User: How does a nanobody grip a surface that mixes greasy side chains, charged groups and exposed backbone? That is the problem at this loop-and-helix site on 2-amino-4-hydroxy-6-hydroxymethyldihydropteridine diphosphokinase, from a Gammaproteobacteria bacterium.

The target is: MAQVYISVGSNLERERNIATALQALTESYGELQQSSVYESAAVGFDSAPFYNLVVGFSTQESPRVIQDQLHAIEDRCGRQRTATLSARTLDLDLLLYDDQVMTDGKLVLPREDINRYAFVLGPLAEIAAASRHPVTAVSYAEMWAAFDDSDQPLTRIDWPPTVRPVGE

The starting nanobody is: QVQLQESGGGLVQPGGSLRLSCIASGRTSLIASIGWFRQVPGKERTFVSGIYLKDGDTYYVNSVKGRFTISRDRAKNTVYLQMNSLKPEDTAVYYCAAFVLKEFKLYWGQGTQVTVSS

In silico complex, binder last:
């Protein structure tokens, strides 16, 4: 069994697409370790804010098989929206597969996003705090504490969303 | 602010051994970890081995486990890579890298050539 971590993000119909992704991942891999869900502020033109989280699970599947499954889930979410012009707004990225370090085309482990983005490192450190990055040998808790997130604010949001009755 | 100098590369026959050295200078107290990467011409640099300097924990890519050993000499600000049972596929330029946690940055040495051929 290998311990796997996945980054999950969406900036279009974020609640629906995140929920669909989590259901699909649960169907494929069983019970997930889940971080809090965060809103990350969009920076740059034409960019809407994201919901982001990290999930973890154990599997016997290879990194390539997992990547193919993630692509299939992304495609399913895009096609369910039916608009060919609307963005495919679900991003599922393989971050870590045990302590494996590899490059195989677009499949790169550990994923560089861990070192670059608060919306990856913060949630990862939440659920994998004592684990160490396989290249730097530094724990994700230590990495998060040292990370300069002044230009990458995160806001924790309530998940799953609460629906208030009409008239309250 | 951190400088690294590798040494110890060379030509060796399959099954042979080499010991690489990486000497760190400058603001070495800022270094959280030191590691070795290797690069074959036309390919990306790939991780080989690393050591976390605070507690000495070590990490290896699977292809070198049991053959390579990373170690350190704190007094000399030096990290070593002992490379045993060398194979032709270990032929590469080997780079030392130092990770400075406060900067989220890797500093690189200039590399040392290792060639394994009969």
């Amino acid at each position: 069994m290998a311990q796997v971590y996945i980054s999950v993000g969406s900036n279009l119909e974020r609640e629906r697409n995140i929920a669909t992704a989590l259901q699909a991942l649960t169907e494929s891999y069983g019970e997930l370790q889940q971080s809090s869900v965060y809103e990350s502020a969009a920076v740059g033109f034409d960019s809407a804010p994201f919901y982001n989280l990290v999930v973890g699970f154990s599997t016997q599947e290879s990194p390539r098989v997992i990547q193919d499954q993630l692509h299939a889930i992304e495609d399913r979410c895009g096609r369910q929206r039916t608009a060919t012009l609307s963005a495919r707004t679900l991003d599922l990225d393989l971050l870590l597969y045990d302590d494996q370090v590899m490059t195989d085309g677009k499949l790169v482990l550990p994923r560089e996003d861990i070192n670059r983005y608060a919306f990856v490192l913060g949630p990862l450190a939440e659920i994998a705090a004592a684990s160490r990055h396989p290249v730097t040998a530094v724990s994700y808790a230590e990495m998060w504490a040292a990370f300069d997130d002044s230009d990458q604010p995160l806001t924790r949001i309530d998940w799953p969303p609460t629906v208030r009755p009409v008239g309250e | 602010q951190v400088q690294l100098q590798e040494s110890g590369g060379g030509l060796v026959q399959p099954g042979g051994s080499l010991r690489l050295s990486c000497i760190a200078s400058g603001r070495t107290s800022l270094i959280a970890s030191i590691g070795w990467f290797r690069q074959v011409p036309g390919k990306e640099r790939t991780f080989v081995s690393g050591i976390y300097l605070k507690d000495g924990d070590t990490y290896y890519v699977n292809s070198v486990k049991g053959r390579f050993t990373i170690s350190r000499d704190r007094a000399k600000n030096t990290v070593y890579l002992q490379m045993n049972s060398l194979k032709p596929e270990d032929t590469a330029v080997y780079y030392c890298a130092a990770f400075v946690l406060k900067e989220f940055k890797l500093y690189w040495g200039q590399g040392t050539q290792v060639t394994v051929s009969s």

Expert: It has to cover nonpolar surface while finding partners for the polar groups it buries. The structures and binding outcomes here are all predictions, with no affinity measurements behind them. Numbering runs sequentially along each chain, without an antibody scheme. Mutations are in the binder, and each mutant is compared with the current lead.

User: The binder's S33, in CDR1, hydrogen-bonds to the backbone of the target's T136. Which direction does predicted binding move with S33N?

Expert: Downward, so the starting design stays. The mutant has no reliable pose, but asparagine may be too long for a hydrogen bond that suits serine.

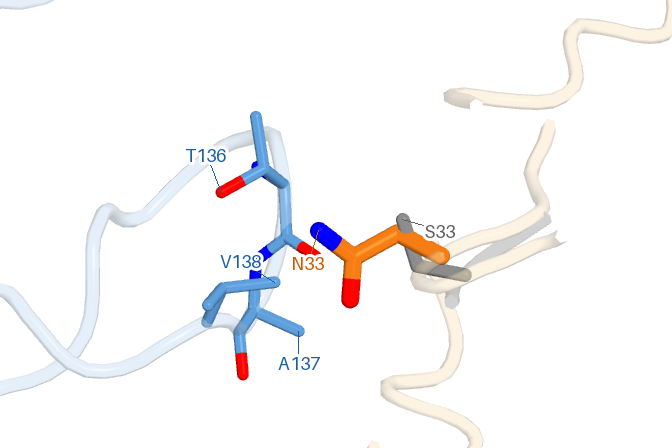
S33N is overlaid on the earlier pose near T136, A137 and V138, with the old side chain gray, the new one orange and target residues blue. Each close-up shows one of several predicted models, with close polar atoms joined by dashes; the description keeps to bonds found in a majority of the models.

User: K54 in CDR2 has no consistent target contact, while F104 in CDR3 rests against the target's N115, L121, M143, A146 and F147. Is the predicted effect of K54G+F104M positive, negative, or null?

Expert: Negative, and neither is kept. The placement becomes uncertain. Glycine could loosen CDR2, or methionine could fill the helical patch less well; this pair cannot separate the two.

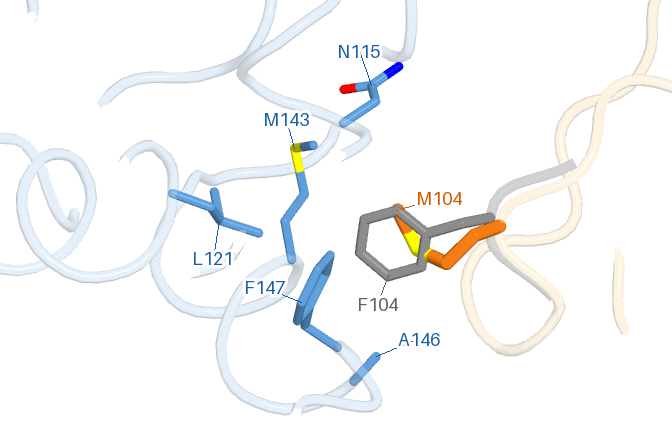
F104M is overlaid on the earlier pose beside the target's N115, L121, M143, A146 and F147.

User: Y59 in CDR2 lies against the target's R132 and A137. Suppose Y59F+F104M were introduced, again replacing the ring on the helical patch. What would happen to binding?

Expert: It is predicted to improve, making this the current lead. F59 keeps the same partners, while M104 retains M143, A146 and F147 but loses N115 and L121. These contacts don't explain the gain. Since methionine is tolerated here, suspicion for the previous result shifts toward K54G.

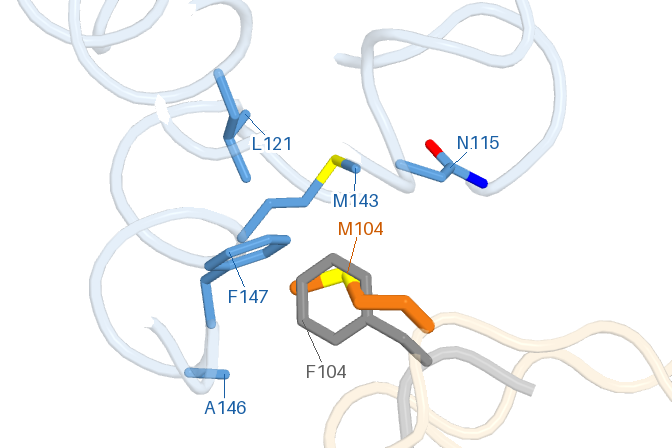
F104M is shown with the target's N115, L121, M143, A146 and F147.

User: L106 in CDR3 only grazes the target's V135. Which way does predicted binding move with L106F?

Expert: Upward, and F106 joins the current lead. It settles against the target's T136, probably because the ring reaches farther than leucine. The binder's Y52 also gains contact with A137 and loses its packing against E142, though their hydrogen bond remains.

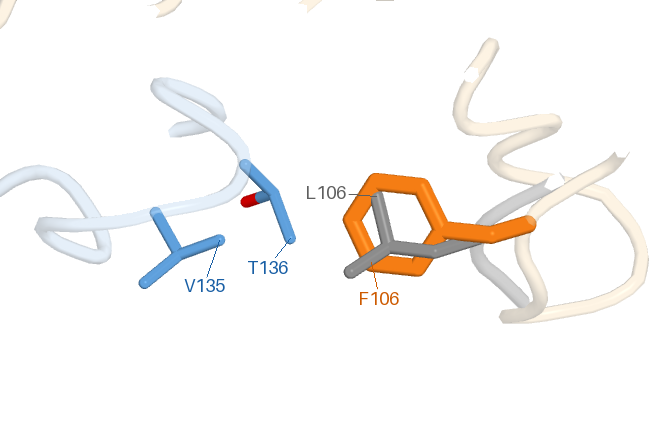
L106F is shown with the target's V135 and T136.

User: Besides that bond, Y52 in CDR2 contacts the target's R132, A137 and V138. M104 touches M143, A146 and F147. Is Y52F+M104I predicted to be positive, negative, or null?

Expert: Strongly negative, so both are dropped. No dependable pose emerges. Phenylalanine cannot make the hydrogen bond, and branched isoleucine may fit the helical patch poorly. Either could contribute.

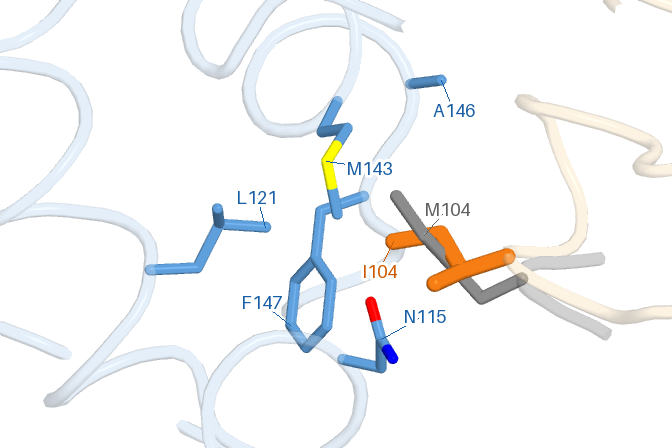
M104I is shown with the target's N115, L121, M143, A146 and F147.

User: L101 in CDR3 nestles against the target's V138, M143 and A146, and F106 against T136. What would L101E+F106L do?

Expert: Predicted binding would weaken sharply, with no settled pose, so the current lead stands. Leucine at 106 was tolerated earlier, which makes L101E the likelier cause. It would put a charge on nonpolar surface, near the target's similarly charged E142.

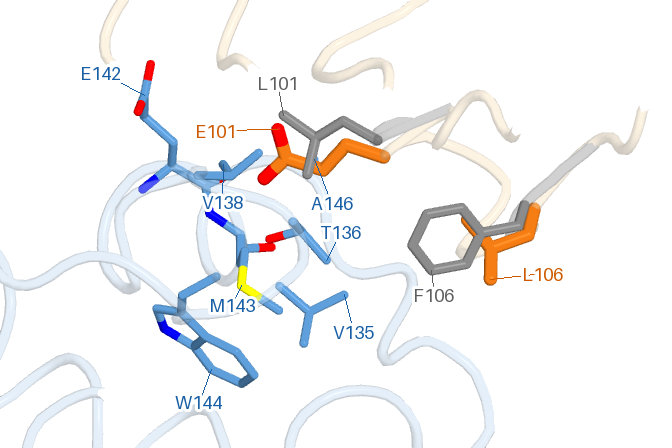
L101E+F106L is overlaid on the earlier pose near the target's V135, T136, V138, E142, M143 and A146.

User: S33 both touches the target's T136 and bonds to its backbone, while K102 in CDR3 just brushes A146. Where does predicted binding go with S33G+K102R?

Expert: Steeply downward, and neither is kept. The model finds no convincing placement. Glycine removes the serine hydroxyl, a plausible cost, although an effect of the bulkier arginine cannot be excluded.

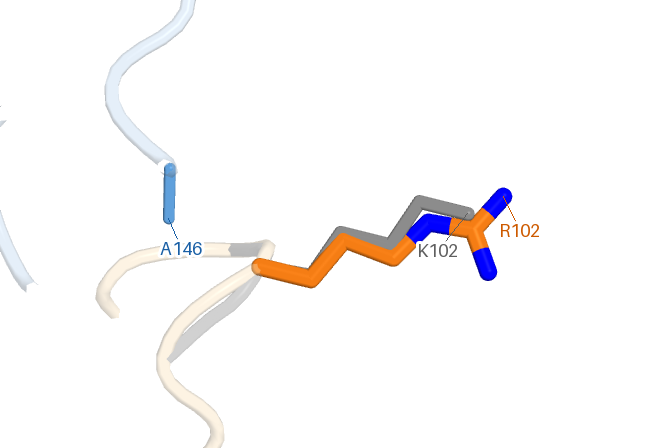
K102R is overlaid on the earlier pose beside the target's A146.

User: Y52 still contacts the target's R132, A137, V138 and E142, and M104 its M143, A146 and F147. Is the expected effect of Y52L+M104L positive, negative, or null?

Expert: Strongly negative, with an unresolved pose, so the current lead is unchanged. Leucine removes both ring and hydroxyl at 52 and adds a branch at 104. Hydrophobicity alone seems insufficient at one or both positions.

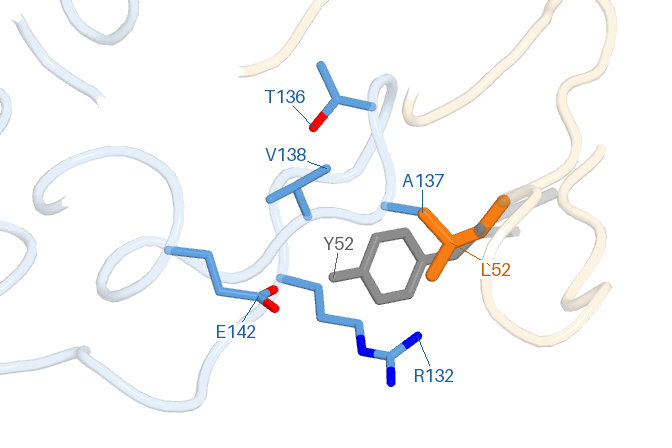
Y52L is shown with the target's R132, T136, A137, V138 and E142.

User: D57 in CDR2 forms a salt bridge with the target's R132. Suppose D57Y were introduced. What would happen?

Expert: Predicted binding would improve greatly, and this becomes the current lead. Y57 lies against R132 and A137. The binder's F59 gains contact with V135, while Y52 lets go of R132. A broad ring can cover arginine and neighboring nonpolar surface, which may be worth more than an exposed salt bridge, especially with the binder's D55 available to pair with the charge.

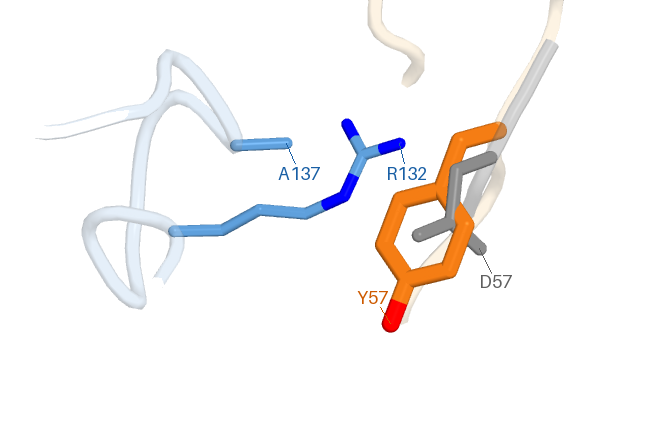
D57Y is shown with the target's R132 and A137.

User: F59 now spans the target's P134, V135, T136 and A137, and F106 covers V135 and T136. Which direction does predicted binding move with F59N+F106Q?

Expert: Nowhere; it stays about flat, and the current lead is retained. N59 hydrogen-bonds to the backbone of P134, while Q106 only skims V135. The new bond may offset lost packing. Neither ring appears indispensable in this combination.

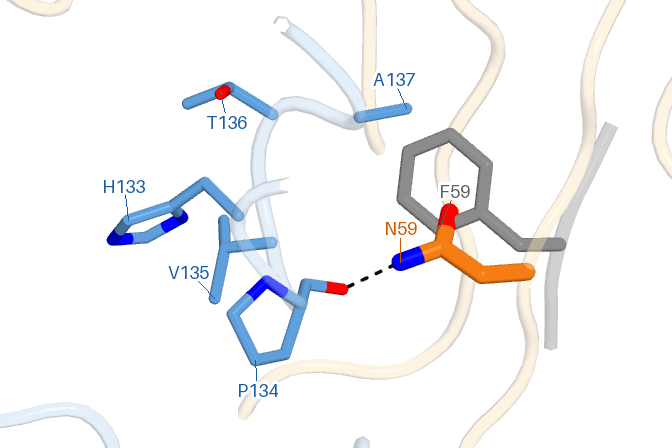
F59N is shown with the target's H133, P134, V135, T136 and A137.

User: Y52 rests on the target's A137 and V138 and hydrogen-bonds to E142. Is the predicted effect of Y52F alone positive, negative, or null?

Expert: Negative, so tyrosine stays. F52 touches all the same residues but cannot bond to E142, and the binder's F59 loses V135. This single mutation suggests that the hydroxyl itself matters.

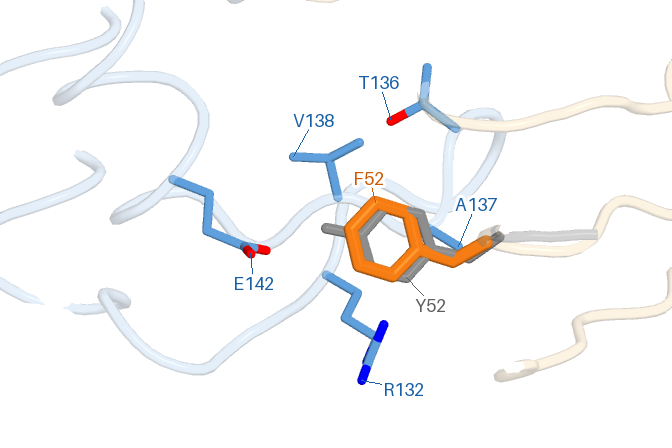
Y52F is shown with the target's R132, T136, A137, V138 and E142.

User: F99 in CDR3 sits against the target's T136 and V138. What would happen with F99M?

Expert: Binding is expected to weaken greatly, so F99 stays. M99 keeps T136 but loses V138. A broad, rigid ring probably bridges this stretch of loop better than a flexible chain.

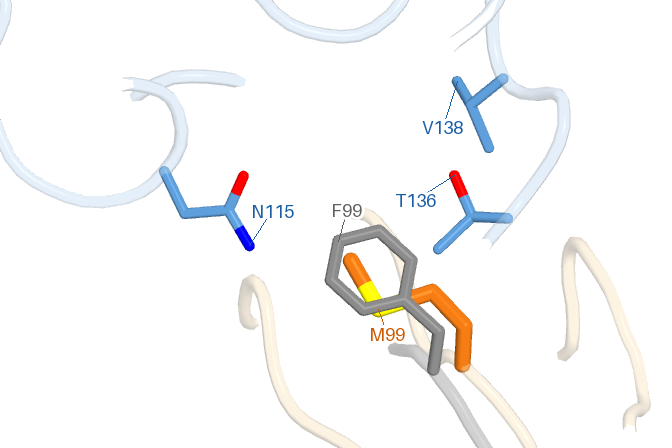
F99M is shown with the target's N115, T136 and V138.

User: F59 lies along the target's P134 to A137, and M104 now touches M143 and F147. Which way does predicted binding move with F59Y+M104F?

Expert: Upward, giving a new current lead. Y59 hydrogen-bonds to the backbone of V135 and T136 and contacts V135 and A137. F104 regains N115, L121 and A146, and the binder's L101 picks up E142. Either mutation could drive the gain. The opposite swap was favored earlier, so the preference may depend on Y57 and F106, which have arrived since.

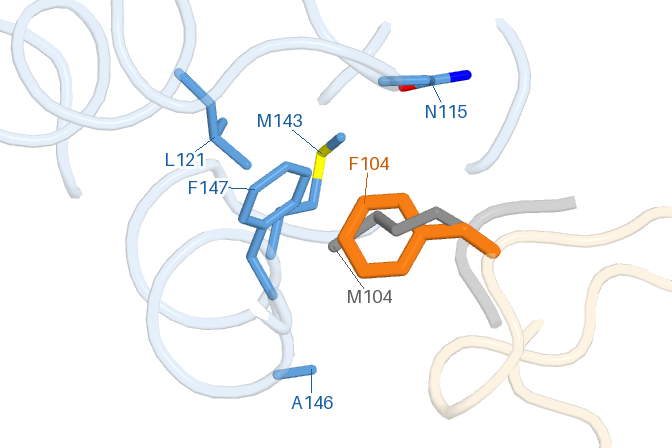
M104F is shown with the target's N115, L121, M143, A146 and F147.

User: Y57 covers the target's R132 and A137. Is Y57H predicted to be positive, negative, or null?

Expert: Negative, and it is not kept. H57 holds R132 but loses A137, and the binder's L101 slips off E142. The smaller, more polar ring probably covers too little surface.

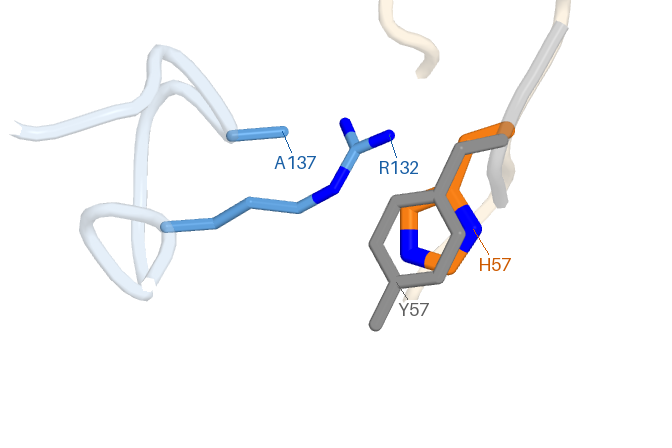
Y57H is shown with the target's R132 and A137.

User: Y52 contacts the target's A137 and V138 and bonds to E142, while D55 in CDR2 forms a salt bridge with R132. Suppose Y52R+D55L were introduced. What then?

Expert: Predicted binding would fall sharply, so the current lead stands. No pose is trustworthy. Arginine could in principle pair with E142, but the mutant gives up a ring and a salt bridge and may bring positive charge near R132.

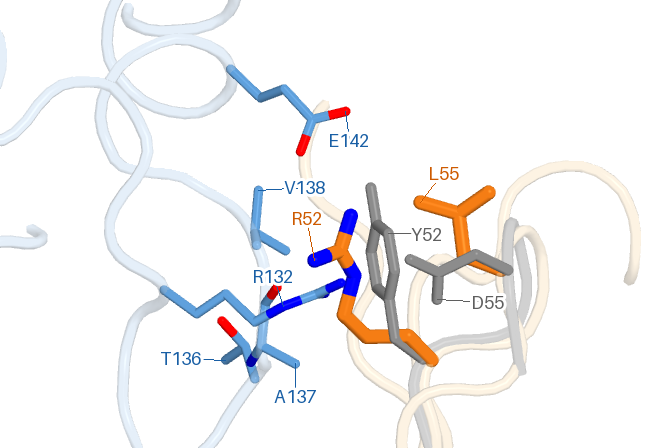
Y52R+D55L is overlaid on the earlier pose near the target's R132, T136, A137, V138 and E142.

User: D55 pairs with the target's R132, and Y57 lies against R132 and A137. Where does predicted binding go with D55V+Y57F?

Expert: Far downward, with no clear pose, and neither is kept. Phenylalanine preserves the ring, so the lost salt bridge is the likelier cause. Still, D55 is never changed alone, and the Y57 hydroxyl could matter too.

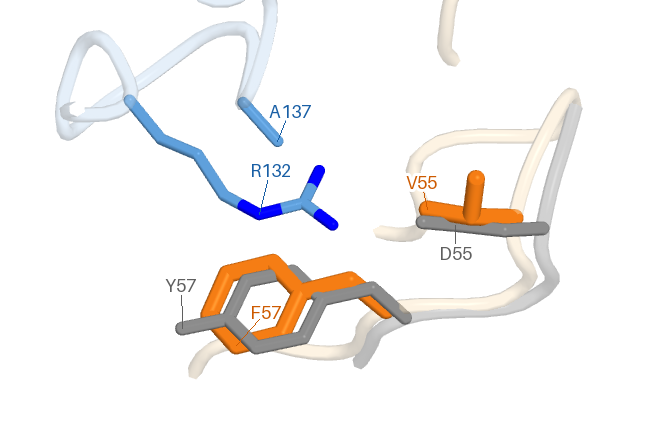
D55V+Y57F is overlaid on the earlier pose near the target's R132 and A137.

User: Which design comes out best overall?

Expert: The current lead, which differs from the start by just D57Y+L106F. It has a confidently modelled interface and far better predicted binding.

Its sequence is: QVQLQESGGGLVQPGGSLRLSCIASGRTSLIASIGWFRQVPGKERTFVSGIYLKDGYTYYVNSVKGRFTISRDRAKNTVYLQMNSLKPEDTAVYYCAAFVLKEFKFYWGQGTQVTVSS

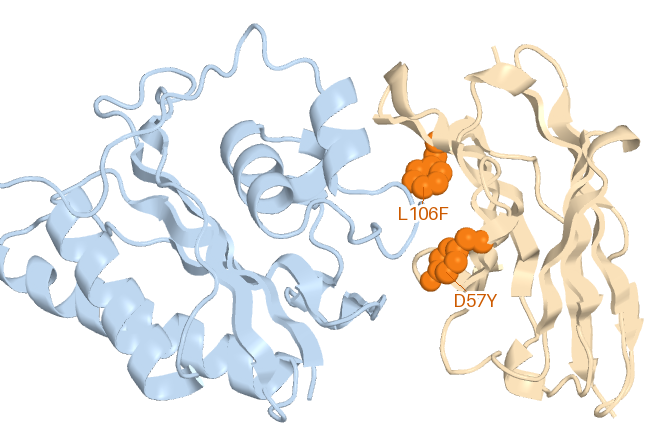
The whole final complex shows the target in pale blue and the binder in pale orange, with side chains that differ from the start as orange spheres.

User: What does this target want from a binder?

Expert: The predictions favor broad rings along its R132 to V138 loop, with well-placed polar groups. In the binder, that means Y57 against R132 and A137, F99 across T136 and V138, and Y52 offering its hydroxyl to E142. Small S33 bonds to the loop backbone, and D55 balances R132. K54 pairs with E142 in the final model, while framework F37 and F47, never varied, cover V135.

On the target's helical patch around M143, A146 and F147, the predictions favor nonpolar L101 and F104, with methionine workable at 104. Binder positions 59 and 106 are more forgiving, though the best design has tyrosine and phenylalanine there.

They disfavor losing the hydroxyl at 52, replacing the ring at 99, shrinking the ring at 57, or swapping S33 for asparagine. On evidence from paired mutations only, they also warn against glycine at 33 or 54, losing the acid at 55, a charge at 101, and branched side chains at 104.